Scientist: The surface to be covered is a patch of helices, loops and a little strand on a bacterial MarR family transcriptional regulator. The binder is a helical minibinder of 73 residues.

The target sequence is: MDVEQSRDARFGYVLKHAQYALRQAMDDRLEAVDLTTPQYAALTALEREDGLSNAEVARRCFVTPQTMHSIVTRLEEEGLLQRTPHPDHGRIQQLHLTDGGQARLDQGHEIVTEIEDGMTEEVTEEELEQAKSVLIRSTAALRET

The starting design is: SMSENELYDLLYKVAEEEGYSEDRIDMLIFALEYIFEEYGEEVIRLFESMVRERGAEALVEVAEDFIEYVESQ

Predicted starting complex, target first:
């Protein structure tokens, strides 16, 4: 038995393995729609909240400044996002999801939904909601000190 | 006291005077914004003090050092 995936394993080990498996599936399958996982995350952040700055998106995506700069440059070149000057901060750019970006993101969402359907195939909706609640509360607890 | 925006403007001016491309300047400004978002108001005050003691050129140095540091991770 793999100790890291047993019920006797530490919660953090189980969480790490689940995250790693999900990330690997996303890395592999998002290629079919010409997205990297960080690009998908960046577009998702902008879908949820229009007008975020580079730094705000980078924090939501857990990427370094250079990686985020590369993501924004590439996505803008492809017409998937656009930048406008912040009205109060002339050196800070606001990022916006374009119609083309939304279309590409929708393709990405279909892939991620398929991955998630597969990983939760034997999980009830109630169990899934409880698991999400546990993870959200655990994250909040760690941010409080 | 200096605002975040004043620090960005100073960084831009110094980097421009030192011959940085617009693309690299954008990257340096992003590095500062990232630092300020990550570490908050207290770090902004430290950068203000640094500019007073060492001059605005220090902003470019720290932004470059930060980019290099995170890339090495």

Colleague: All structures and binding effects here are computed, so they are plausible guesses rather than measurements. Each mutant is compared with the template, the best design so far. The starting design has no dependable placement on the target.

Scientist: What does N5D/M27L/A63I do in the binder?

Colleague: Predicted binding is greatly improved, and this becomes the template. Binder Leu27 lies against target Pro65, Gln66 and His69, Asp5 hydrogen-bonds to target His89, and Ile63 makes no lasting contact. Leucine plausibly suits those ring surfaces, but no replacement can be credited alone.

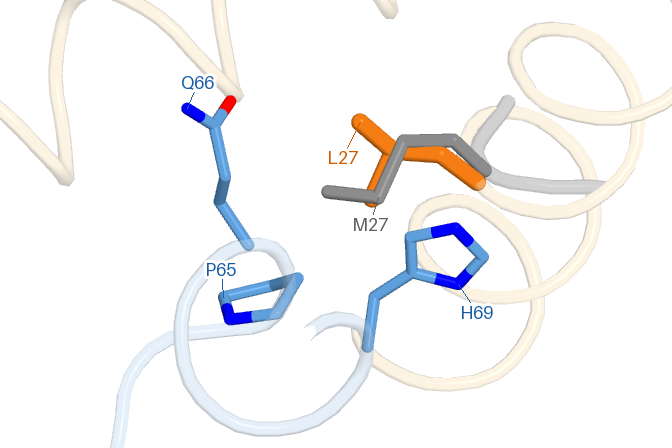
M27L beside target Pro65, Gln66 and His69, with the old side chain gray, the new one orange and target residues blue. The close-ups each come from a single predicted structure, whose polar contacts are dashed; the text counts only contacts that most of the models share.

Scientist: And F30S?

Colleague: The calculation favors it, so it is carried forward. Binder Phe30 touches target Asn54, Ala55, Ala58, Pro65, Met68 and His69, whereas serine keeps only Asn54. Meanwhile, binder Arg24 gains a hydrogen bond to target Gln66, and binder Tyr34 reaches target Arg59. Less bulk may let the binder's second helix settle better.

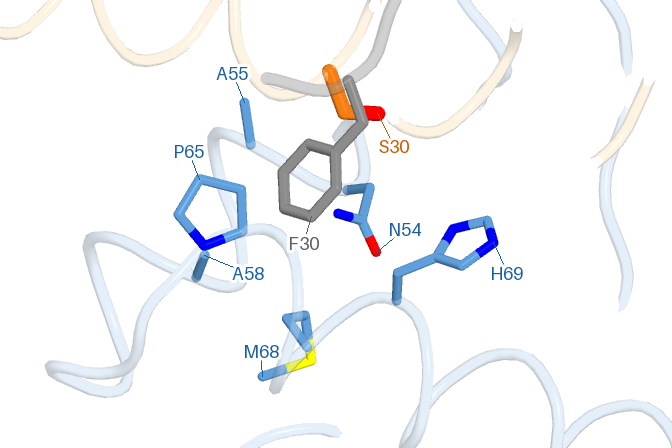
F30S with target Asn54, Ala55, Ala58, Pro65, Met68 and His69.

Scientist: How does D5E/E38A/E71Y fare?

Colleague: Predicted binding is sharply reduced. Binder Glu5 still bonds to target His89, but Ala38 loses the salt bridge to target Arg59, and Tyr71 the hydrogen bond to target Thr64. Those polar losses may contribute.

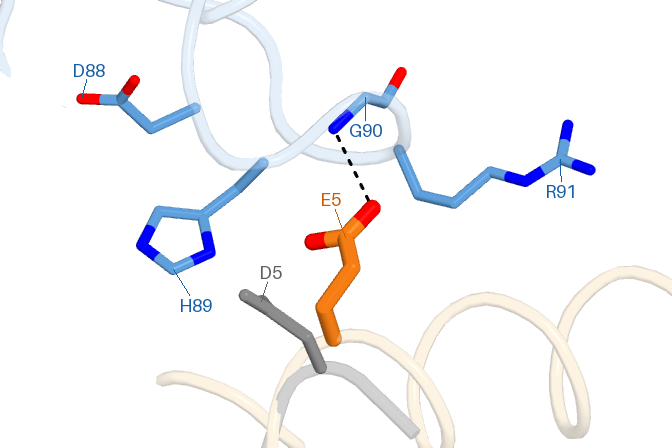
D5E near target Asp88, His89, Gly90 and Arg91.

Scientist: What about L27S?

Colleague: It is strongly disfavored, and the binder cannot be placed reliably. Serine is probably too small and polar to replace leucine against target Pro65, Gln66 and His69.

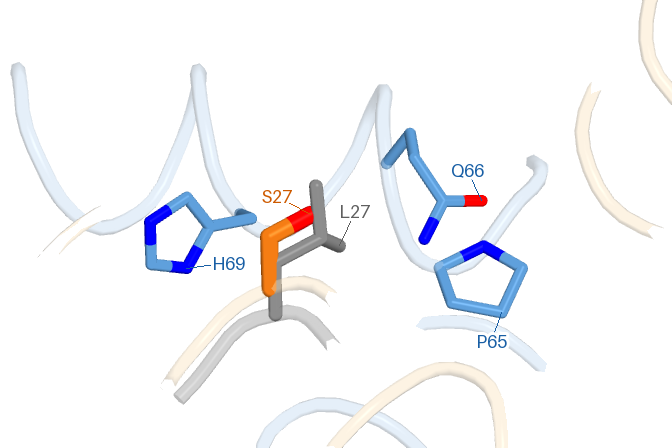
L27S facing target Pro65, Gln66 and His69.

Scientist: What happens with Y12L/I29V/E37D?

Colleague: Predicted binding is reduced. Binder Leu12 and Val29 still touch target Arg91, although its salt bridges shift from the binder's Asp9 to its Glu22 and Asp26. Binder Asp37 loses the salt bridge to target Arg59, perhaps through shorter reach.

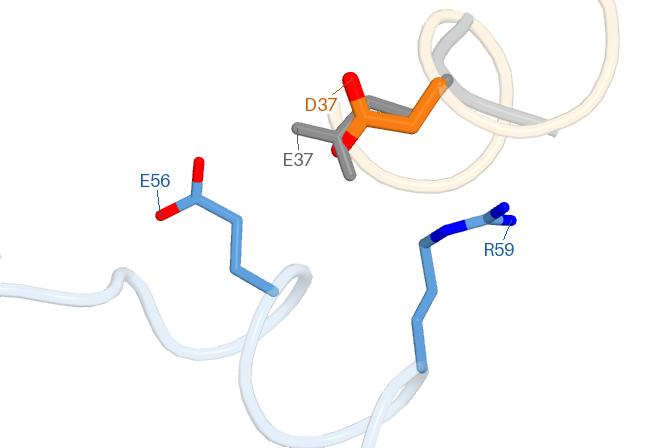
E37D beside target Glu56 and Arg59.

Scientist: And S30P/A31L/V70Y?

Colleague: The calculation heavily disfavors it and finds no convincing arrangement. In the template, binder Ser30 meets target Asn54, Ala31 grazes target Pro65, and Val70 rests on target Thr64. Proline may distort the helix, or the larger side chains may crowd the interface.

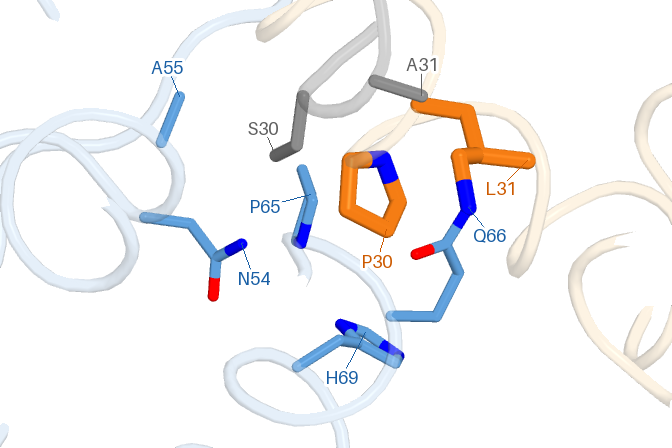
S30P/A31L with target Asn54, Ala55, Pro65, Gln66 and His69.

Scientist: How about Y8R/Y12F/E33D?

Colleague: Predicted binding is much reduced. Binder Arg8 and Phe12 keep the tyrosines' partners, but the shorter Asp33 loses the hydrogen bond to target Ser53 and only brushes target Ala55 and Ile92. The individual effects cannot be separated.

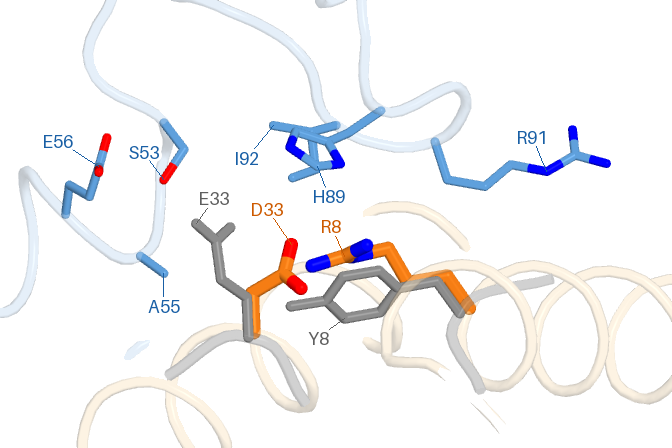
Y8R/E33D with target Ser53, Ala55, Glu56, His89, Arg91 and Ile92.

Scientist: What does D5S do?

Colleague: Predicted binding is essentially unchanged, and the template stays. Serine gives up the hydrogen bond to target His89, while binder Tyr8 gains contact with that histidine, possibly compensating.

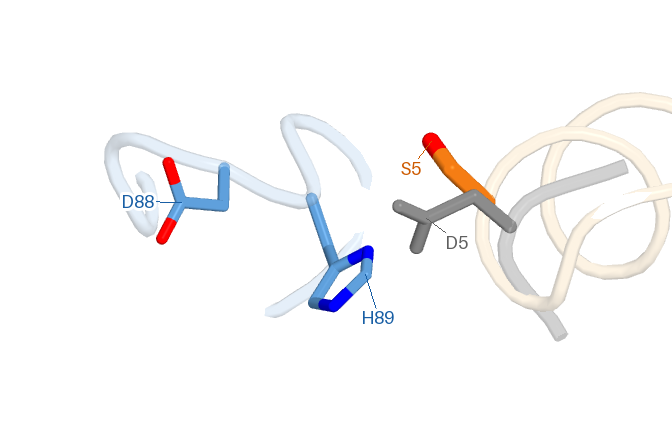
D5S near target Asp88 and His89.

Scientist: And A31I?

Colleague: The calculation has no real preference, so alanine remains. Isoleucine makes fuller contact with target Pro65, but the binder loses hydrogen bonds to target Gln66 and Thr64, which may cancel the gain.

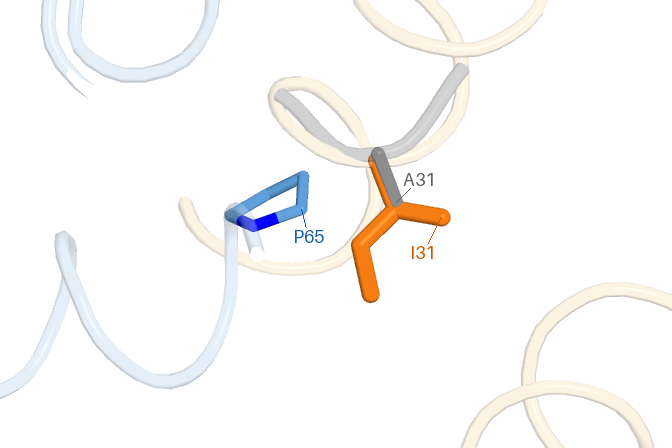
A31I beside target Pro65.

Scientist: What about Y8E/L27H/Y34L?

Colleague: This mutant is strongly disfavored, with no trustworthy binding position. It replaces binder Tyr8, which covers target Arg91 and Ile92, binder Leu27, and binder Tyr34, which covers target Ala58, Arg59 and Pro65. Lost packing is a likely cause, though no single site can be blamed.

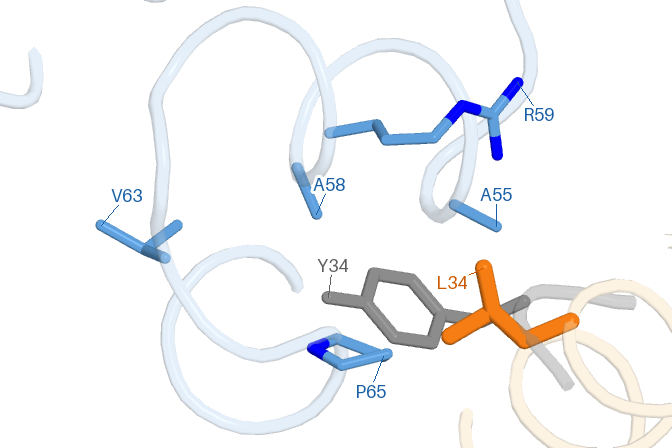
Y34L with target Ala55, Ala58, Arg59, Val63 and Pro65.

Scientist: How does E33Y fare?

Colleague: It reduces predicted binding. Tyrosine removes a negative charge near target Glu56 and hydrogen-bonds to it, but loses glutamate's bond to target Ser53 and contact with target Ala55. The ring may fit less well.

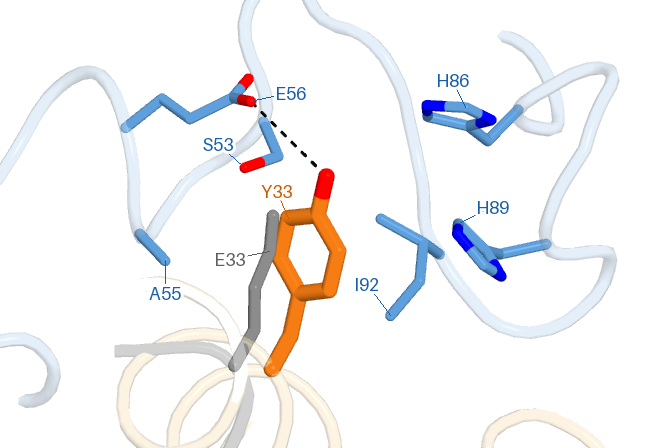
E33Y among target Ser53, Ala55, Glu56 and Ile92.

Scientist: And E38V?

Colleague: Predicted binding stays about level, so the template is kept. Valine touches target Arg59 without glutamate's salt bridge, and binder Glu37 loses its bridge too. Charge pairing with this arginine appears dispensable.

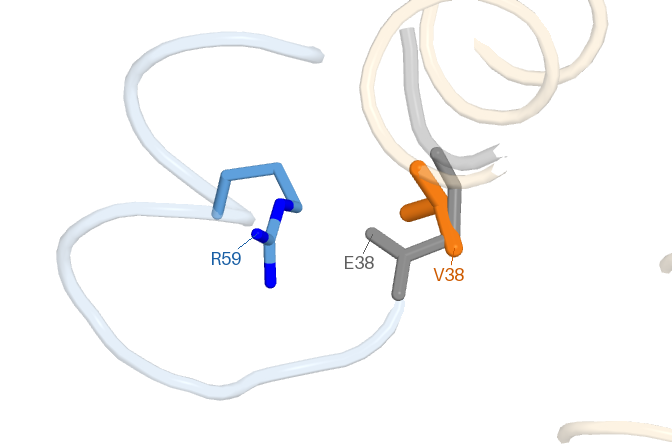
E38V beside target Arg59.

Scientist: What happens with E33R?

Colleague: Predicted binding is greatly reduced. Arginine keeps the contacts with target Ser53, Ala55 and Ile92 and even forms a salt bridge with target Glu56. The contacts do not explain this result.

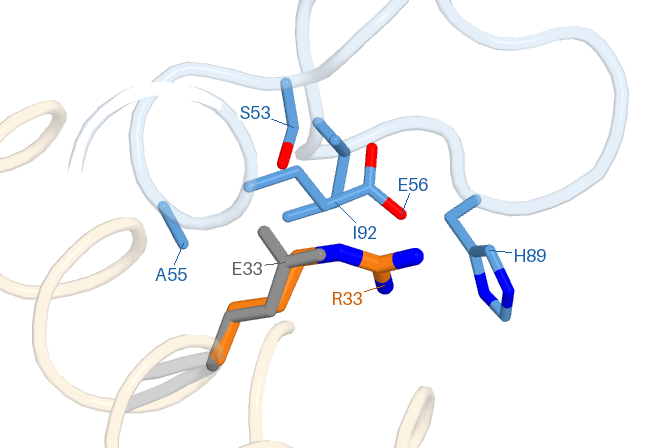
E33R with target Ser53, Ala55, Glu56, His89 and Ile92.

Scientist: How about I29S?

Colleague: The calculation strongly disfavors it and leaves the binder's position uncertain. Binder Ile29 lies against target Arg91. Arginine has a long hydrocarbon stem, which a small polar serine probably covers poorly.

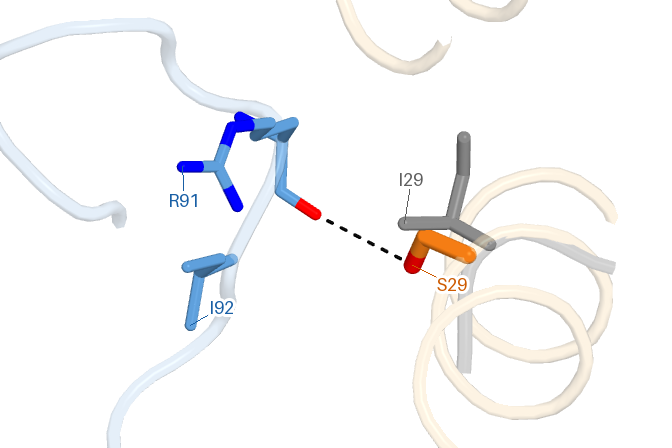
I29S near target Arg91 and Ile92.

Scientist: And E37L?

Colleague: Predicted binding is greatly improved, and this becomes the template. Binder Glu37 pairs with target Arg59 but sits near the negative target Glu56. Leucine rests against both and against target Ala55. Added nonpolar contact and relief of repulsion presumably outweigh the lost salt bridge.

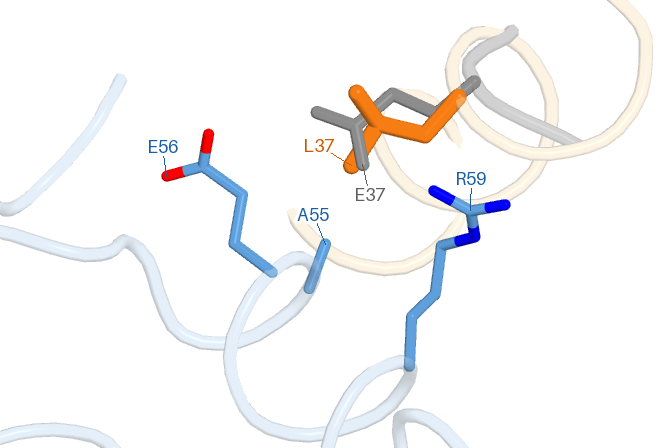
E37L with target Ala55, Glu56 and Arg59.

Scientist: What does D5E/E33R/E71G do?

Colleague: It is disfavored. Binder Glu5 adds a hydrogen bond to the backbone of target Gly90, and Arg33 pairs with target Glu56, but Gly71 lets go of target Thr64 and Gln66. That loss may matter, as may E33R, disfavored alone on the previous template.

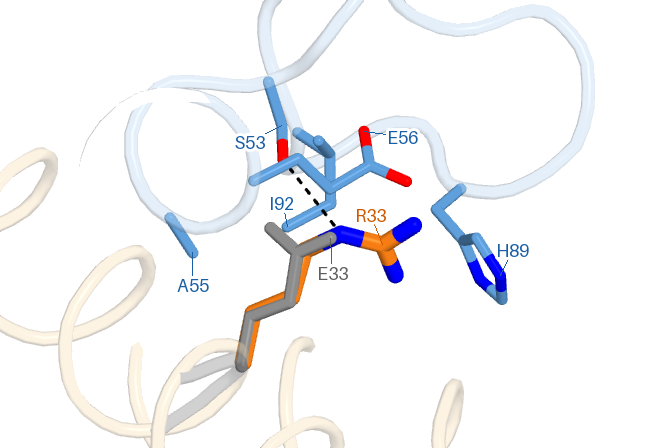
E33R among target Ser53, Ala55, Glu56, His89 and Ile92.

Scientist: What about E33I?

Colleague: Predicted binding is reduced. Isoleucine still touches target Ala55 and Ile92, but its side chain cannot hydrogen-bond to target Ser53. Binder Ser30 also loses the hydrogen bonds it makes in this template to target Asn54 and the Ala55 backbone, which may add to the cost.

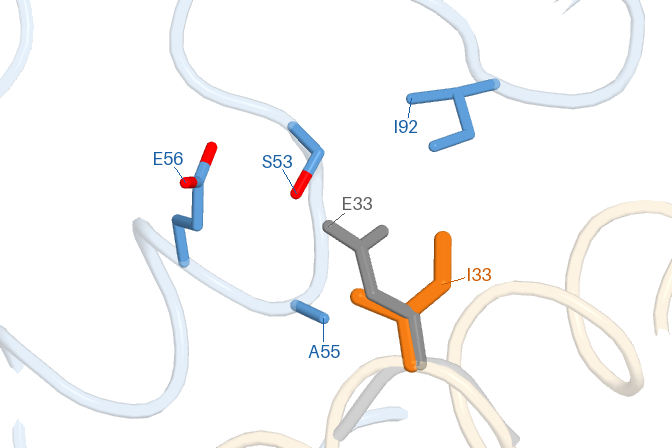
E33I with target Ser53, Ala55, Glu56 and Ile92.

Scientist: And S30R?

Colleague: The calculation heavily disfavors it. Arginine touches target Asn54 but lacks serine's hydrogen bonds, and binder Arg24 loses its bond to target Gln66. As with phenylalanine, bulk seems unwelcome here.

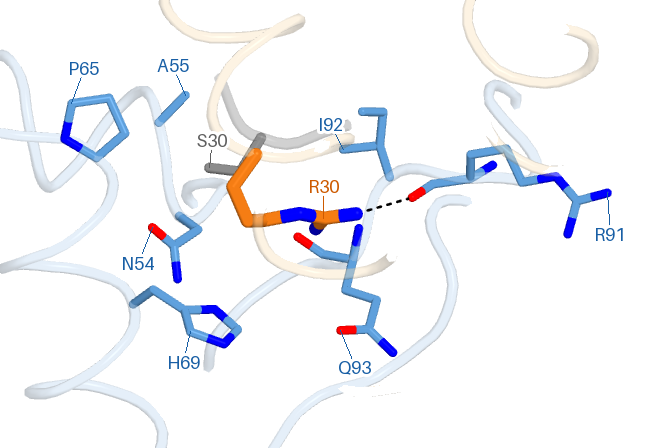
S30R near target Asn54, Ala55, Pro65 and His69.

Scientist: Which design comes out best overall?

Colleague: The one carrying N5D/M27L/F30S/E37L/A63I. Its interface is confidently modelled, and predicted binding is greatly improved over the start.

Its sequence is: SMSEDELYDLLYKVAEEEGYSEDRIDLLISALEYIFLEYGEEVIRLFESMVRERGAEALVEVIEDFIEYVESQ

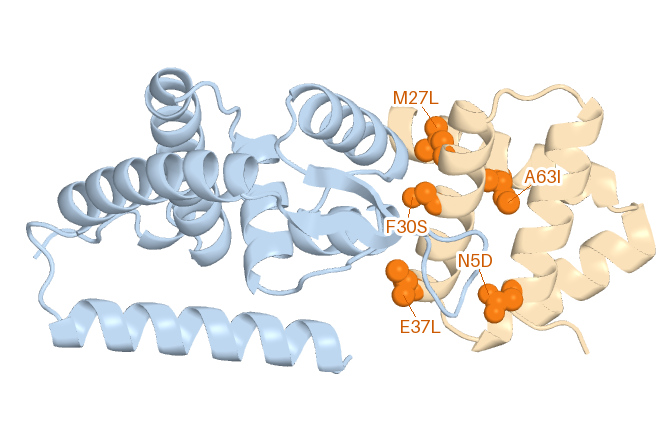
The final complex, with the target pale blue, the binder pale orange and side chains that differ from the start as orange spheres.

Scientist: So what does this target want from a binder?

Colleague: The predictions favor an interface built around the binder's second helix, with nonpolar side chains at key places: Leu27 against target Pro65, Gln66 and His69, Ile29 against target Arg91, and Leu37 across target Ala55, Glu56 and Arg59. Between them, they favor a small Ser30 that hydrogen-bonds to target Asn54 and the Ala55 backbone, and Glu33 bonded to target Ser53. That glutamate is preferred to tyrosine, arginine and isoleucine despite the like charge nearby.

Around this core, binder Tyr8, Asp9 and Tyr12 meet target Arg91, binder Tyr34 covers target Ala58, Arg59 and Pro65, and binder Val70 and Glu71 meet target Thr64, though no mutant isolates their contributions. Binder positions 5, 31 and 38 look more tolerant, accepting serine, isoleucine and valine respectively.

The calculation argues against serine at binder positions 27 and 29, and against bulk at 30. It also warns against choosing by charge alone, since predicted binding here can fall with a salt bridge added and rise with one removed.